The target is fatty acid binding protein 5: MANADAFLGKWSLISSEGFEDYMKELGVGMAMRKMGNMAKPDVIITKNDDTFTVKTESTFKTSAFSFKLNEKFDENTIDGRKTQTLITLDDNNVLTQVQQWDGKETTITRKIEDGKLIVECVLNGVKCTRVYQKV

The starting binder is a nanobody: QWQLVESGGGLVQAGGSLRLSCTASGRLFSYDIDGWYRQTAGNEREWVAFIYKKNITAYADSVKGRFTISRDNAKNTVYLQMNSLKPEDTAVYYCARHRYTKSLFNEYEYWGQGTPVTVSS

The predicted pose of the binder on its target:
């Protein structure tokens, strides 16, 4: 059985590259891109049985979604998309989240490296890397 | 009907201060963010500062520590306090209001007419 326990916990953002460009590629308006790029959210990942919950908290917005590995689900994203989403865990312990909507696709990967949560988002070749530290 | 009206611009010596005001008159509408922008001739408008809700603020790097955005809800007015002004702060300053629906993809923008600021060396 795949084991994602290393991802569990509360994580605080410590660095971000390319996030404003990624939001622009998603179609987020300029004012919200600037506010979002200044945010330093916490990400809380919990598990109950085989159900994971990812909660994102900031002074601007709070959102959450729950999932089971390898089971597609409908996701309401923090930016307001309705996506069909699949989250998988590979042999290198990398979580891959694929969101599909309106014939488009973005991929969000999560891995633990040197005790930090590394999140990479890619849409149409536009890449964002956000790094979190465990709280 | 409604409009956003900027005031407080003018000519000031480098190192000086100005306080810009942006007042909404007429019928109020729902919105999410107050912003200040500036524009020099031949260039695109540059973001300066935002205030979200009552007290969540963001600033462009070029003005951080020198400019302060604030809001007086009773007067329906947003302010930009500009301290330690430099010649490169010379621009026409615009206030704006931004409204988003449930989706961050549907941005509505409402702009003032602008107030010129000149900072002499």
């Amino acid at each position: 059985m795949a084991n994602a326990d290393a991802f569990l916990g509360k994580w605080s953002l410590i660095s971000s590259e390319g996030f404003e460009d990624y939001m622009k590629e998603l179609g987020v308006g300029m004012a919200m891109r600037k506010m979002g790029n200044m945010a330093k959210p916490d990400v809380i990942i919990t598990k109950n049985d085989d159900t994971f919950t990812v909660k994102t908290e900031s002074t601007f917005k709070t959102s959450a979604f729950s999932f089971k590995l390898n089971e597609k689900f409908d996701e309401n994203t923090i930016d307001g998309r309705k996506t069909q989403t699949l989250i998988t865990l590979d042999d290198n312990n990398v979580l891959t989240q694929v969101q599909q909507w309106d014939g488009k696709e973005t991929t969000i990967t999560r891995k633990i490296e040197d005790g930090k949560l590394i999140v990479e988002c890619v849409l149409n070749g536009v890449k964002c890397t956000r790094v979190y530290q465990k709280v | 009907q409604w409009q956003l009206v900027e005031s407080g611009g003018g000519l000031v010596q480098a190192g000086g201060s100005l306080r810009l005001s942006c007042t909404a008159s007429g019928r109020l509408f729902s919105y999410d963010i107050d912003g200040w922008y500036r524009q020099t001739a031949g260039n695109e408008r540059e973001w300066v500062a935002f205030i979200y809700k009552k007290n969540i603020t963001a600033y462009a790097d070029s003005v951080k520590g020198r400019f302060t955005i604030s809001r007086d809800n009773a007067k329906n007015t947003v302010y930009l306090q500009m301290n330690s002004l430099k010649p490169e702060d010379t621009a026409v300053y615009y206030c704006a209001r931004h409204r988003y629906t449930k989706s961050l993809f549907n941005e509505y923008e409402y702009w003032g007419q602008g107030t010129p600021v000149t900072v002499s060396s």

Numbering runs sequentially along each chain, not by an antibody scheme. The site joins a methionine-rich, largely helical stretch of the target, Leu26 to Met38, with loops around Phe60 and Asp79. The nanobody's CDR2 faces target Met35, Met38 and Phe60, while CDR3 reaches Val28, Met32 and Asp79. All structures and changes in binding described here are predicted, not measured. Each variant is compared with the parent sequence, the best design up to that point.

Y52F+I56P+K102Y is predicted to be tolerated. Binder Phe52 keeps tyrosine's contact with target Phe60 and adds Met35 and Met38, while binder Pro56 still meets Phe60 and position 102 stays peripheral. The added contacts bring no net gain, and the parent sequence stands.

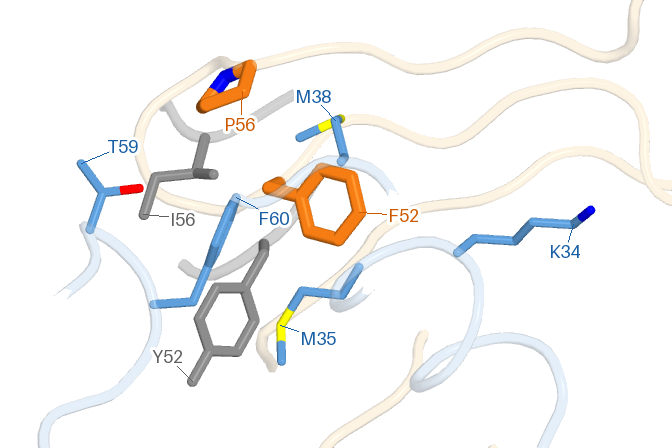
Y52F and I56P are shown near target Met35, Met38 and Phe60, with old side chains gray, new ones orange and target residues blue. Here and below, any dashes link polar atoms that lie close in one sampled model; the discussion ignores those that don't recur across predictions.

E107F is computed to be unfavorable. The CDR3 glutamate only grazes target Gly29, Met30 and Ala31. The variant cannot be placed reliably, so contacts do not explain the loss.

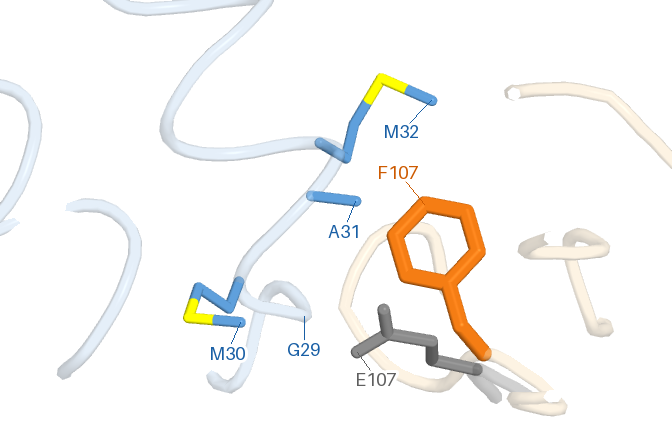
E107F is laid onto the parent pose beside target Gly29 to Met32.

With Y52W+Y100F+E107H, predicted binding is about the same. Binder Trp52 still rests on target Phe60. Without its hydroxyl, binder residue 100 loses a hydrogen bond to the target's Met32 backbone, but lies against Met32 and Met35. The pose shifts, with binder His107 reaching target Met32 and binder Leu104 reaching target Ile78, which may compensate.

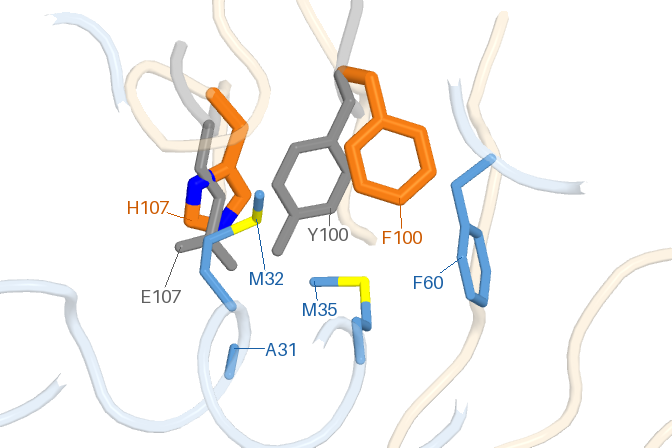
Y100F and E107H appear near target Met32 and Met35, with the old binder laid onto the new pose.

Y100R leaves the modelled interaction essentially unchanged. Arginine keeps the contact with target Met32 and hydrogen-bonds to the backbone of Phe60 instead of Met32, apparently an even exchange.

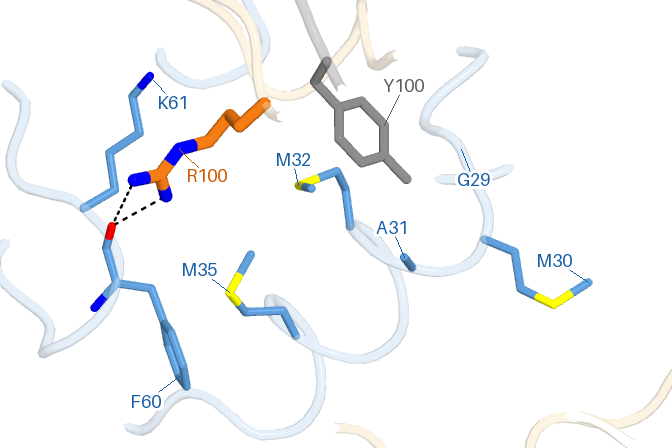
Y100R is shown with target Met32, Phe60 and Lys61.

I33V is computed to be neutral. The shorter CDR1 side chain leaves target Ala31 and only brushes Met32, and binder Ile56 loses target Phe60. Neither loss carries an evident cost here.

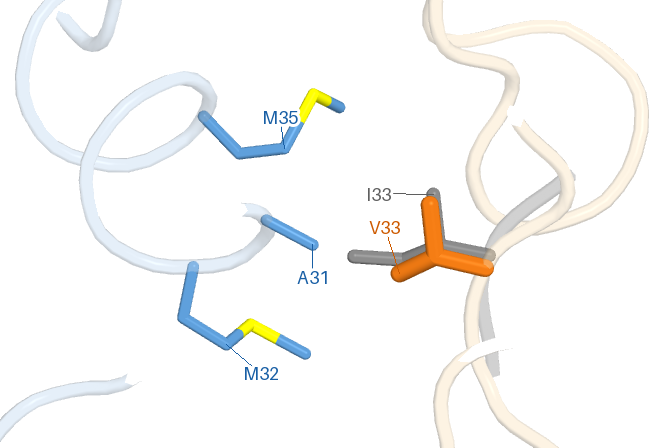
I33V is shown with target Ala31, Met32 and Met35.

Y100L is predicted to be tolerated. Leucine stays against target Met32 without tyrosine's hydrogen bond, and the backbone of binder Lys102 gains one to target Lys61. Covering Met32 may matter more than bonding to it. The starting design remains the parent sequence.

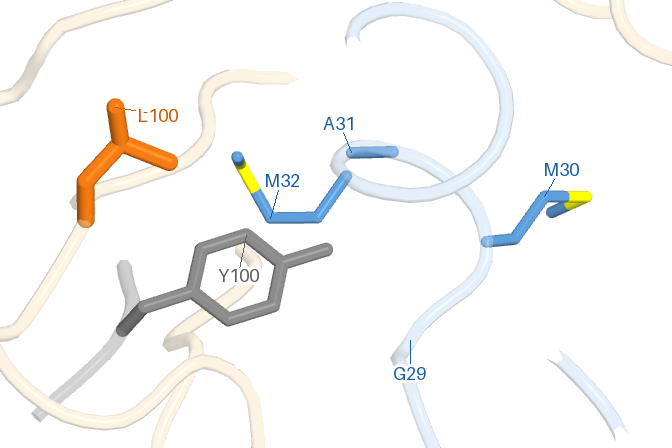
Y100L is shown beside target Gly29 to Met32.

With A58V, the modelled interface improves. Alanine at this CDR2 position reaches only target Met38, whereas valine also meets Lys34 and Met35. Its branched, nonpolar side chain probably fills space along the helix. Elsewhere, binder Ser103 gains contact with target Gly80. The substitution is carried forward.

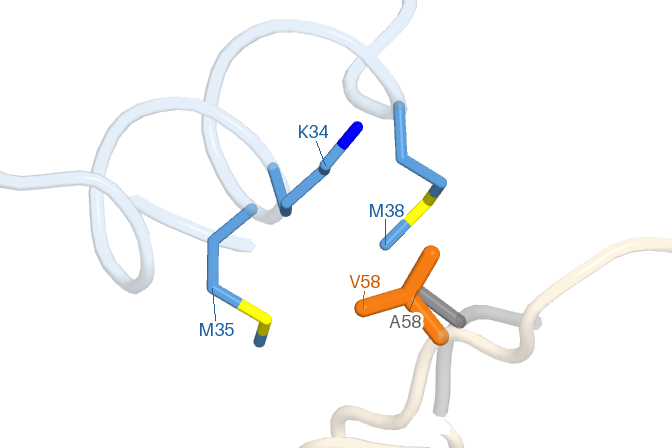
A58V is shown with target Lys34, Met35 and Met38.

Y52L+Y100L+F105H makes little difference to predicted binding. Both leucines keep their predecessors' nonpolar contacts, and binder His105 hydrogen-bonds to target Asp79 and the Leu26 backbone. However, binder Ile33 and Val58 lose target Ala31 and Met35, respectively. Polar groups must shed water to bond across an interface, which may also limit the gain. The variant is not kept.

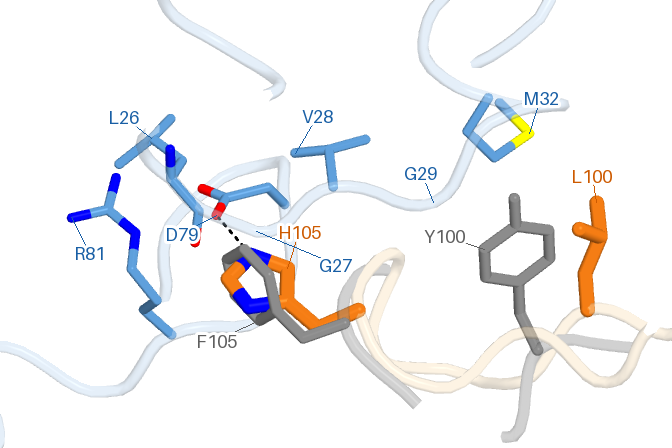
F105H and Y100L are shown with target Leu26, Met32, Asp79 and Arg81.

F105L is predicted to be advantageous. The CDR3 phenylalanine touches target Leu26, Gly27, Val28, Asp79 and Arg81, while leucine keeps only Gly27 and Val28. Neighboring binder residues lose contacts too, so the contacts do not explain the gain, though leucine may fit with less strain. It joins Val58 in the parent sequence.

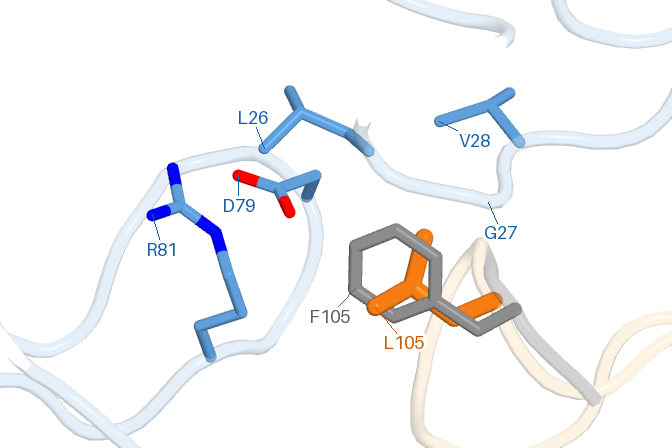
F105L is shown with target Leu26 to Val28, Asp79 and Arg81.

L28I+I56L+N106D is computed to be neutral and is not retained. Binder positions 28 and 106 have no lasting target contact before or after, and residue 56 trades target Phe60 for Thr59, staying on the same loop.

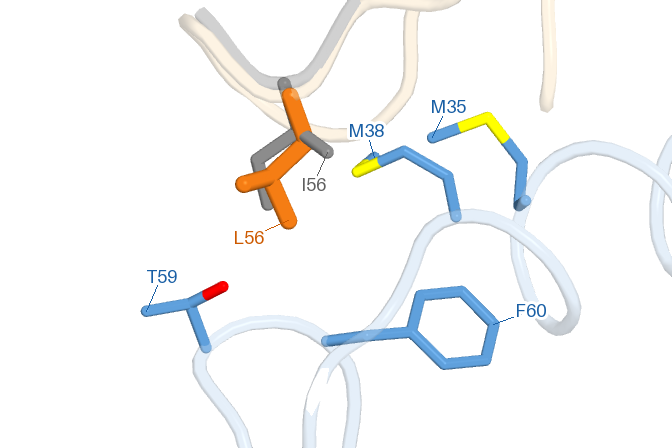
I56L is shown near target Thr59 and Phe60.

With T57L+S103L+L104S, the modelled interface deteriorates sharply. In the parent sequence, Ser103 and Leu104 both hydrogen-bond to the target's Asp79 backbone, and Leu104 lies against target Met32 and Asp79. Their replacements merely skim target Gly80. Since binder position 57 is marginal, losing this CDR3 anchor is the likely cause, although no substitution is tested alone.

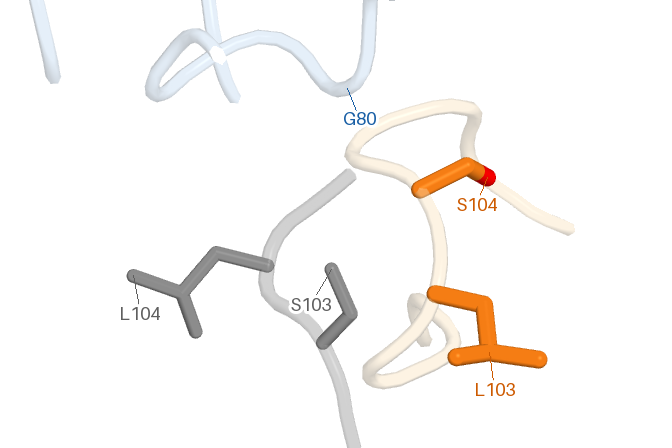
L104S and S103L appear near target Gly80, with the old binder laid onto the new pose.

Y100V+L104Y+E107L is predicted to be severely damaging. Binder Val100 still meets target Met32, and position 107 remains peripheral. Binder Tyr104 gains hydrogen bonds to target Gly29 and Lys61 but loses the backbone pairing with Asp79. Binder Leu105 and Val58 also lose target Val28 and Met35, respectively. The larger ring may displace CDR3, but the blame cannot be assigned to it alone.

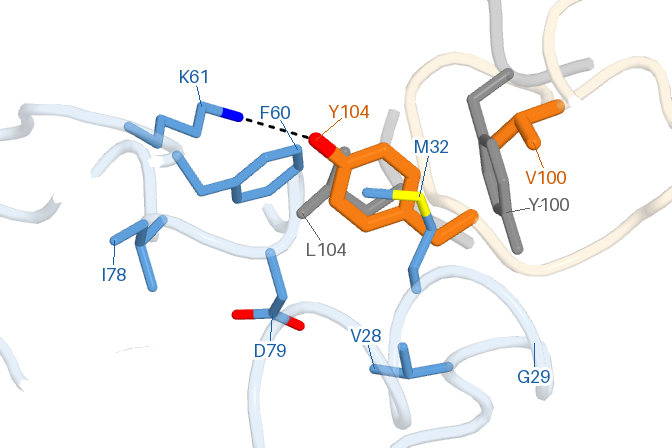
L104Y and Y100V are shown with target Gly29, Met32, Lys61 and Asp79.

For F50I+I56V+H98V, predicted binding is weaker. Binder Phe50 spans target Met30, Ala31 and Lys34, whereas isoleucine meets Met35 instead. The valines at 56 and 98 withdraw from target Phe60 and Ala31, respectively. The pose shifts, perhaps because the smaller side chains support the helix less well, and binder Glu44 comes near the like-charged target Glu20.

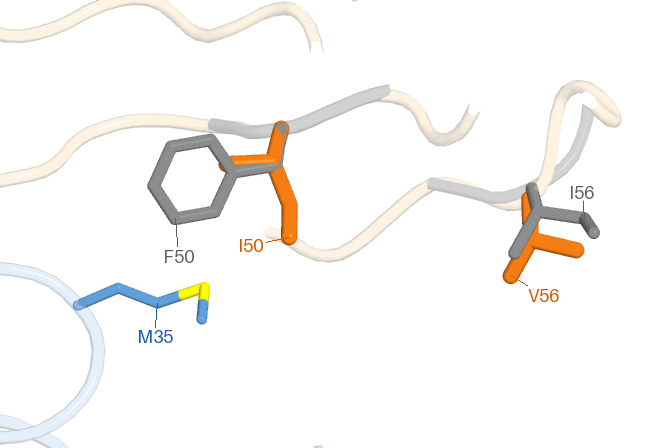
F50I and I56V appear near target Met35, with the old binder laid onto the new pose.

I56M is computed to be unfavorable. Isoleucine rests on target Phe60, but the more flexible methionine finds no steady partner. Contacts also rearrange along the helix, where binder Ile33 loses target Met32 and binder Phe50 trades target Met30 for Met35, so the cost may not be purely local.

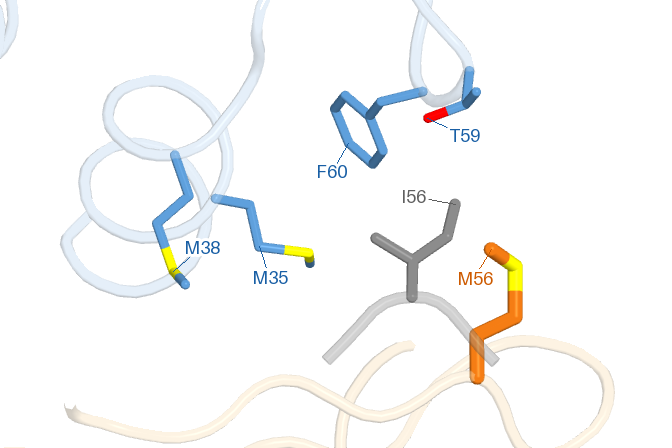
I56M is shown with target Met35, Met38, Thr59 and Phe60.

With Y31P+Y52N+I56V, the modelled interaction gets stronger. Proline removes a glancing CDR1 contact with target Lys61. Binder Asn52 keeps target Met35, but positions 52 and 56 both let go of target Phe60, with valine only brushing Met35 and Thr59. These contacts offer no clear reason for the gain, and no single substitution can be credited. All three enter the parent sequence.

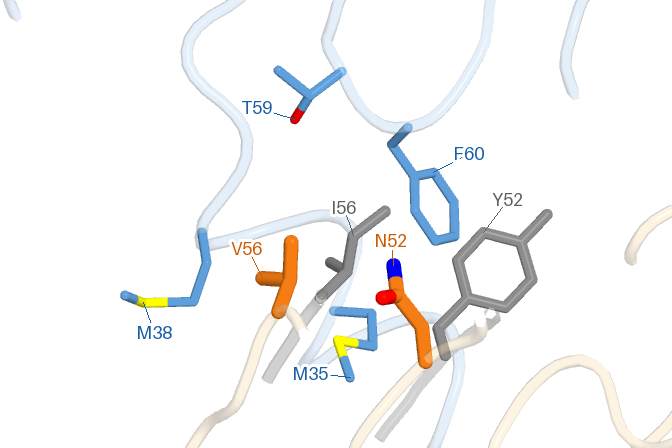
Y52N and I56V are shown with target Met35, Thr59 and Phe60.

N52E is predicted to be damaging. Glutamate keeps target Met35 and adds Phe60, but a charge beside these nonpolar side chains is probably costly. Binder Ser103 also loses its hydrogen bond to the target's Asp79 backbone. Asparagine stays.

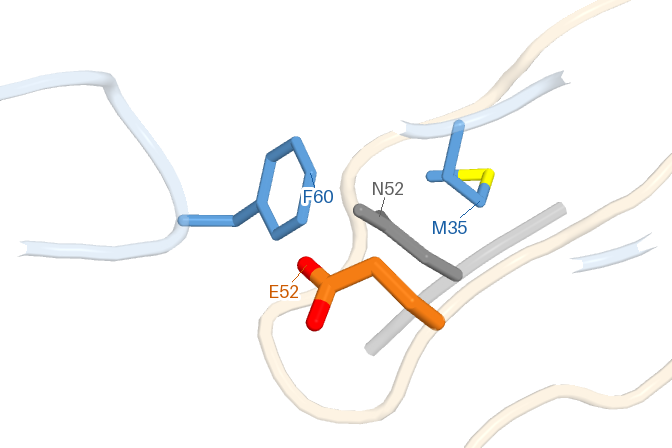
N52E is shown with target Met35 and Phe60.

For F50W+V58F+K102Q, predicted binding is far weaker. Binder Phe50 and Val58 sit against the target helix around Lys34, while binder Lys102 is at the rim. Enlarging both helix-facing residues may crowd the interface, but the variant has no trustworthy pose to confirm this.

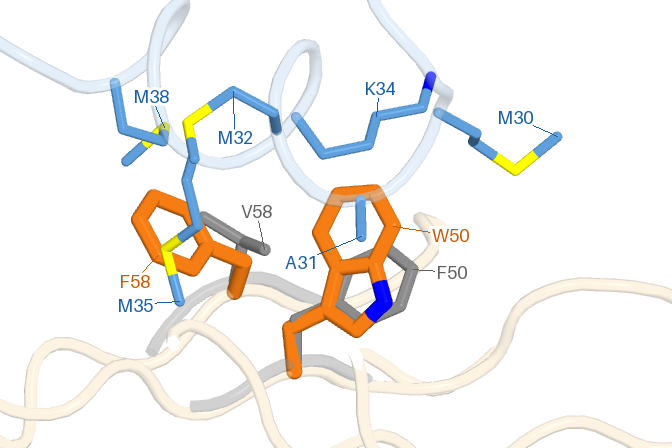
F50W and V58F are laid onto the parent pose beside target Ala31, Lys34, Met35 and Met38.

The best design overall carries Y31P+Y52N+I56V+A58V+F105L. It is computed to be far more favorable than the start, with moderate confidence in its interface: QWQLVESGGGLVQAGGSLRLSCTASGRLFSPDIDGWYRQTAGNEREWVAFINKKNVTVYADSVKGRFTISRDNAKNTVYLQMNSLKPEDTAVYYCARHRYTKSLLNEYEYWGQGTPVTVSS

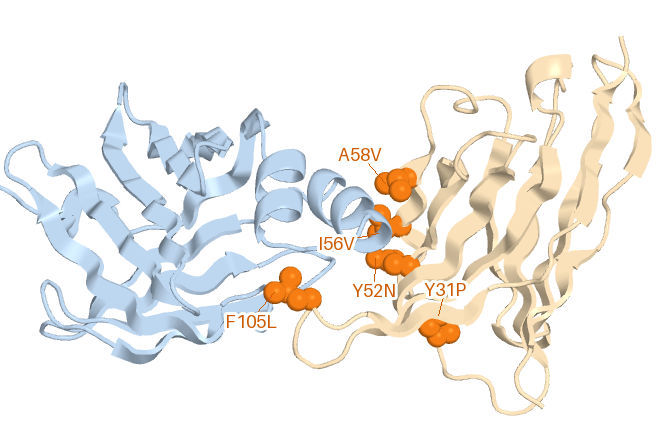
The final complex shows the target in pale blue and the binder in pale orange, with side chains changed from the start as orange spheres.

The predictions favor a binder that covers the target's helical stretch with well-sized, mostly nonpolar side chains. Binder Ile33, Trp47, Phe50 and His98 meet the target between Met30 and Met35, and a small branched valine at 58 extends the cover to target Met38. In CDR3, they favor Ser103 and Leu104 bonded to the target's Asp79 backbone, with leucine rather than phenylalanine at 105 against target Gly27 and Val28. Binder position 100 accepts varied side chains that reach target Met32. Position 52 accepts several uncharged ones, and close contact with target Phe60 appears optional.

The predictions argue against glutamate at binder position 52, methionine at 56 and phenylalanine at 107. On the less direct evidence of combined substitutions, they also argue against resizing Phe50, placing a bulky ring at 58, or disturbing Ser103 and Leu104.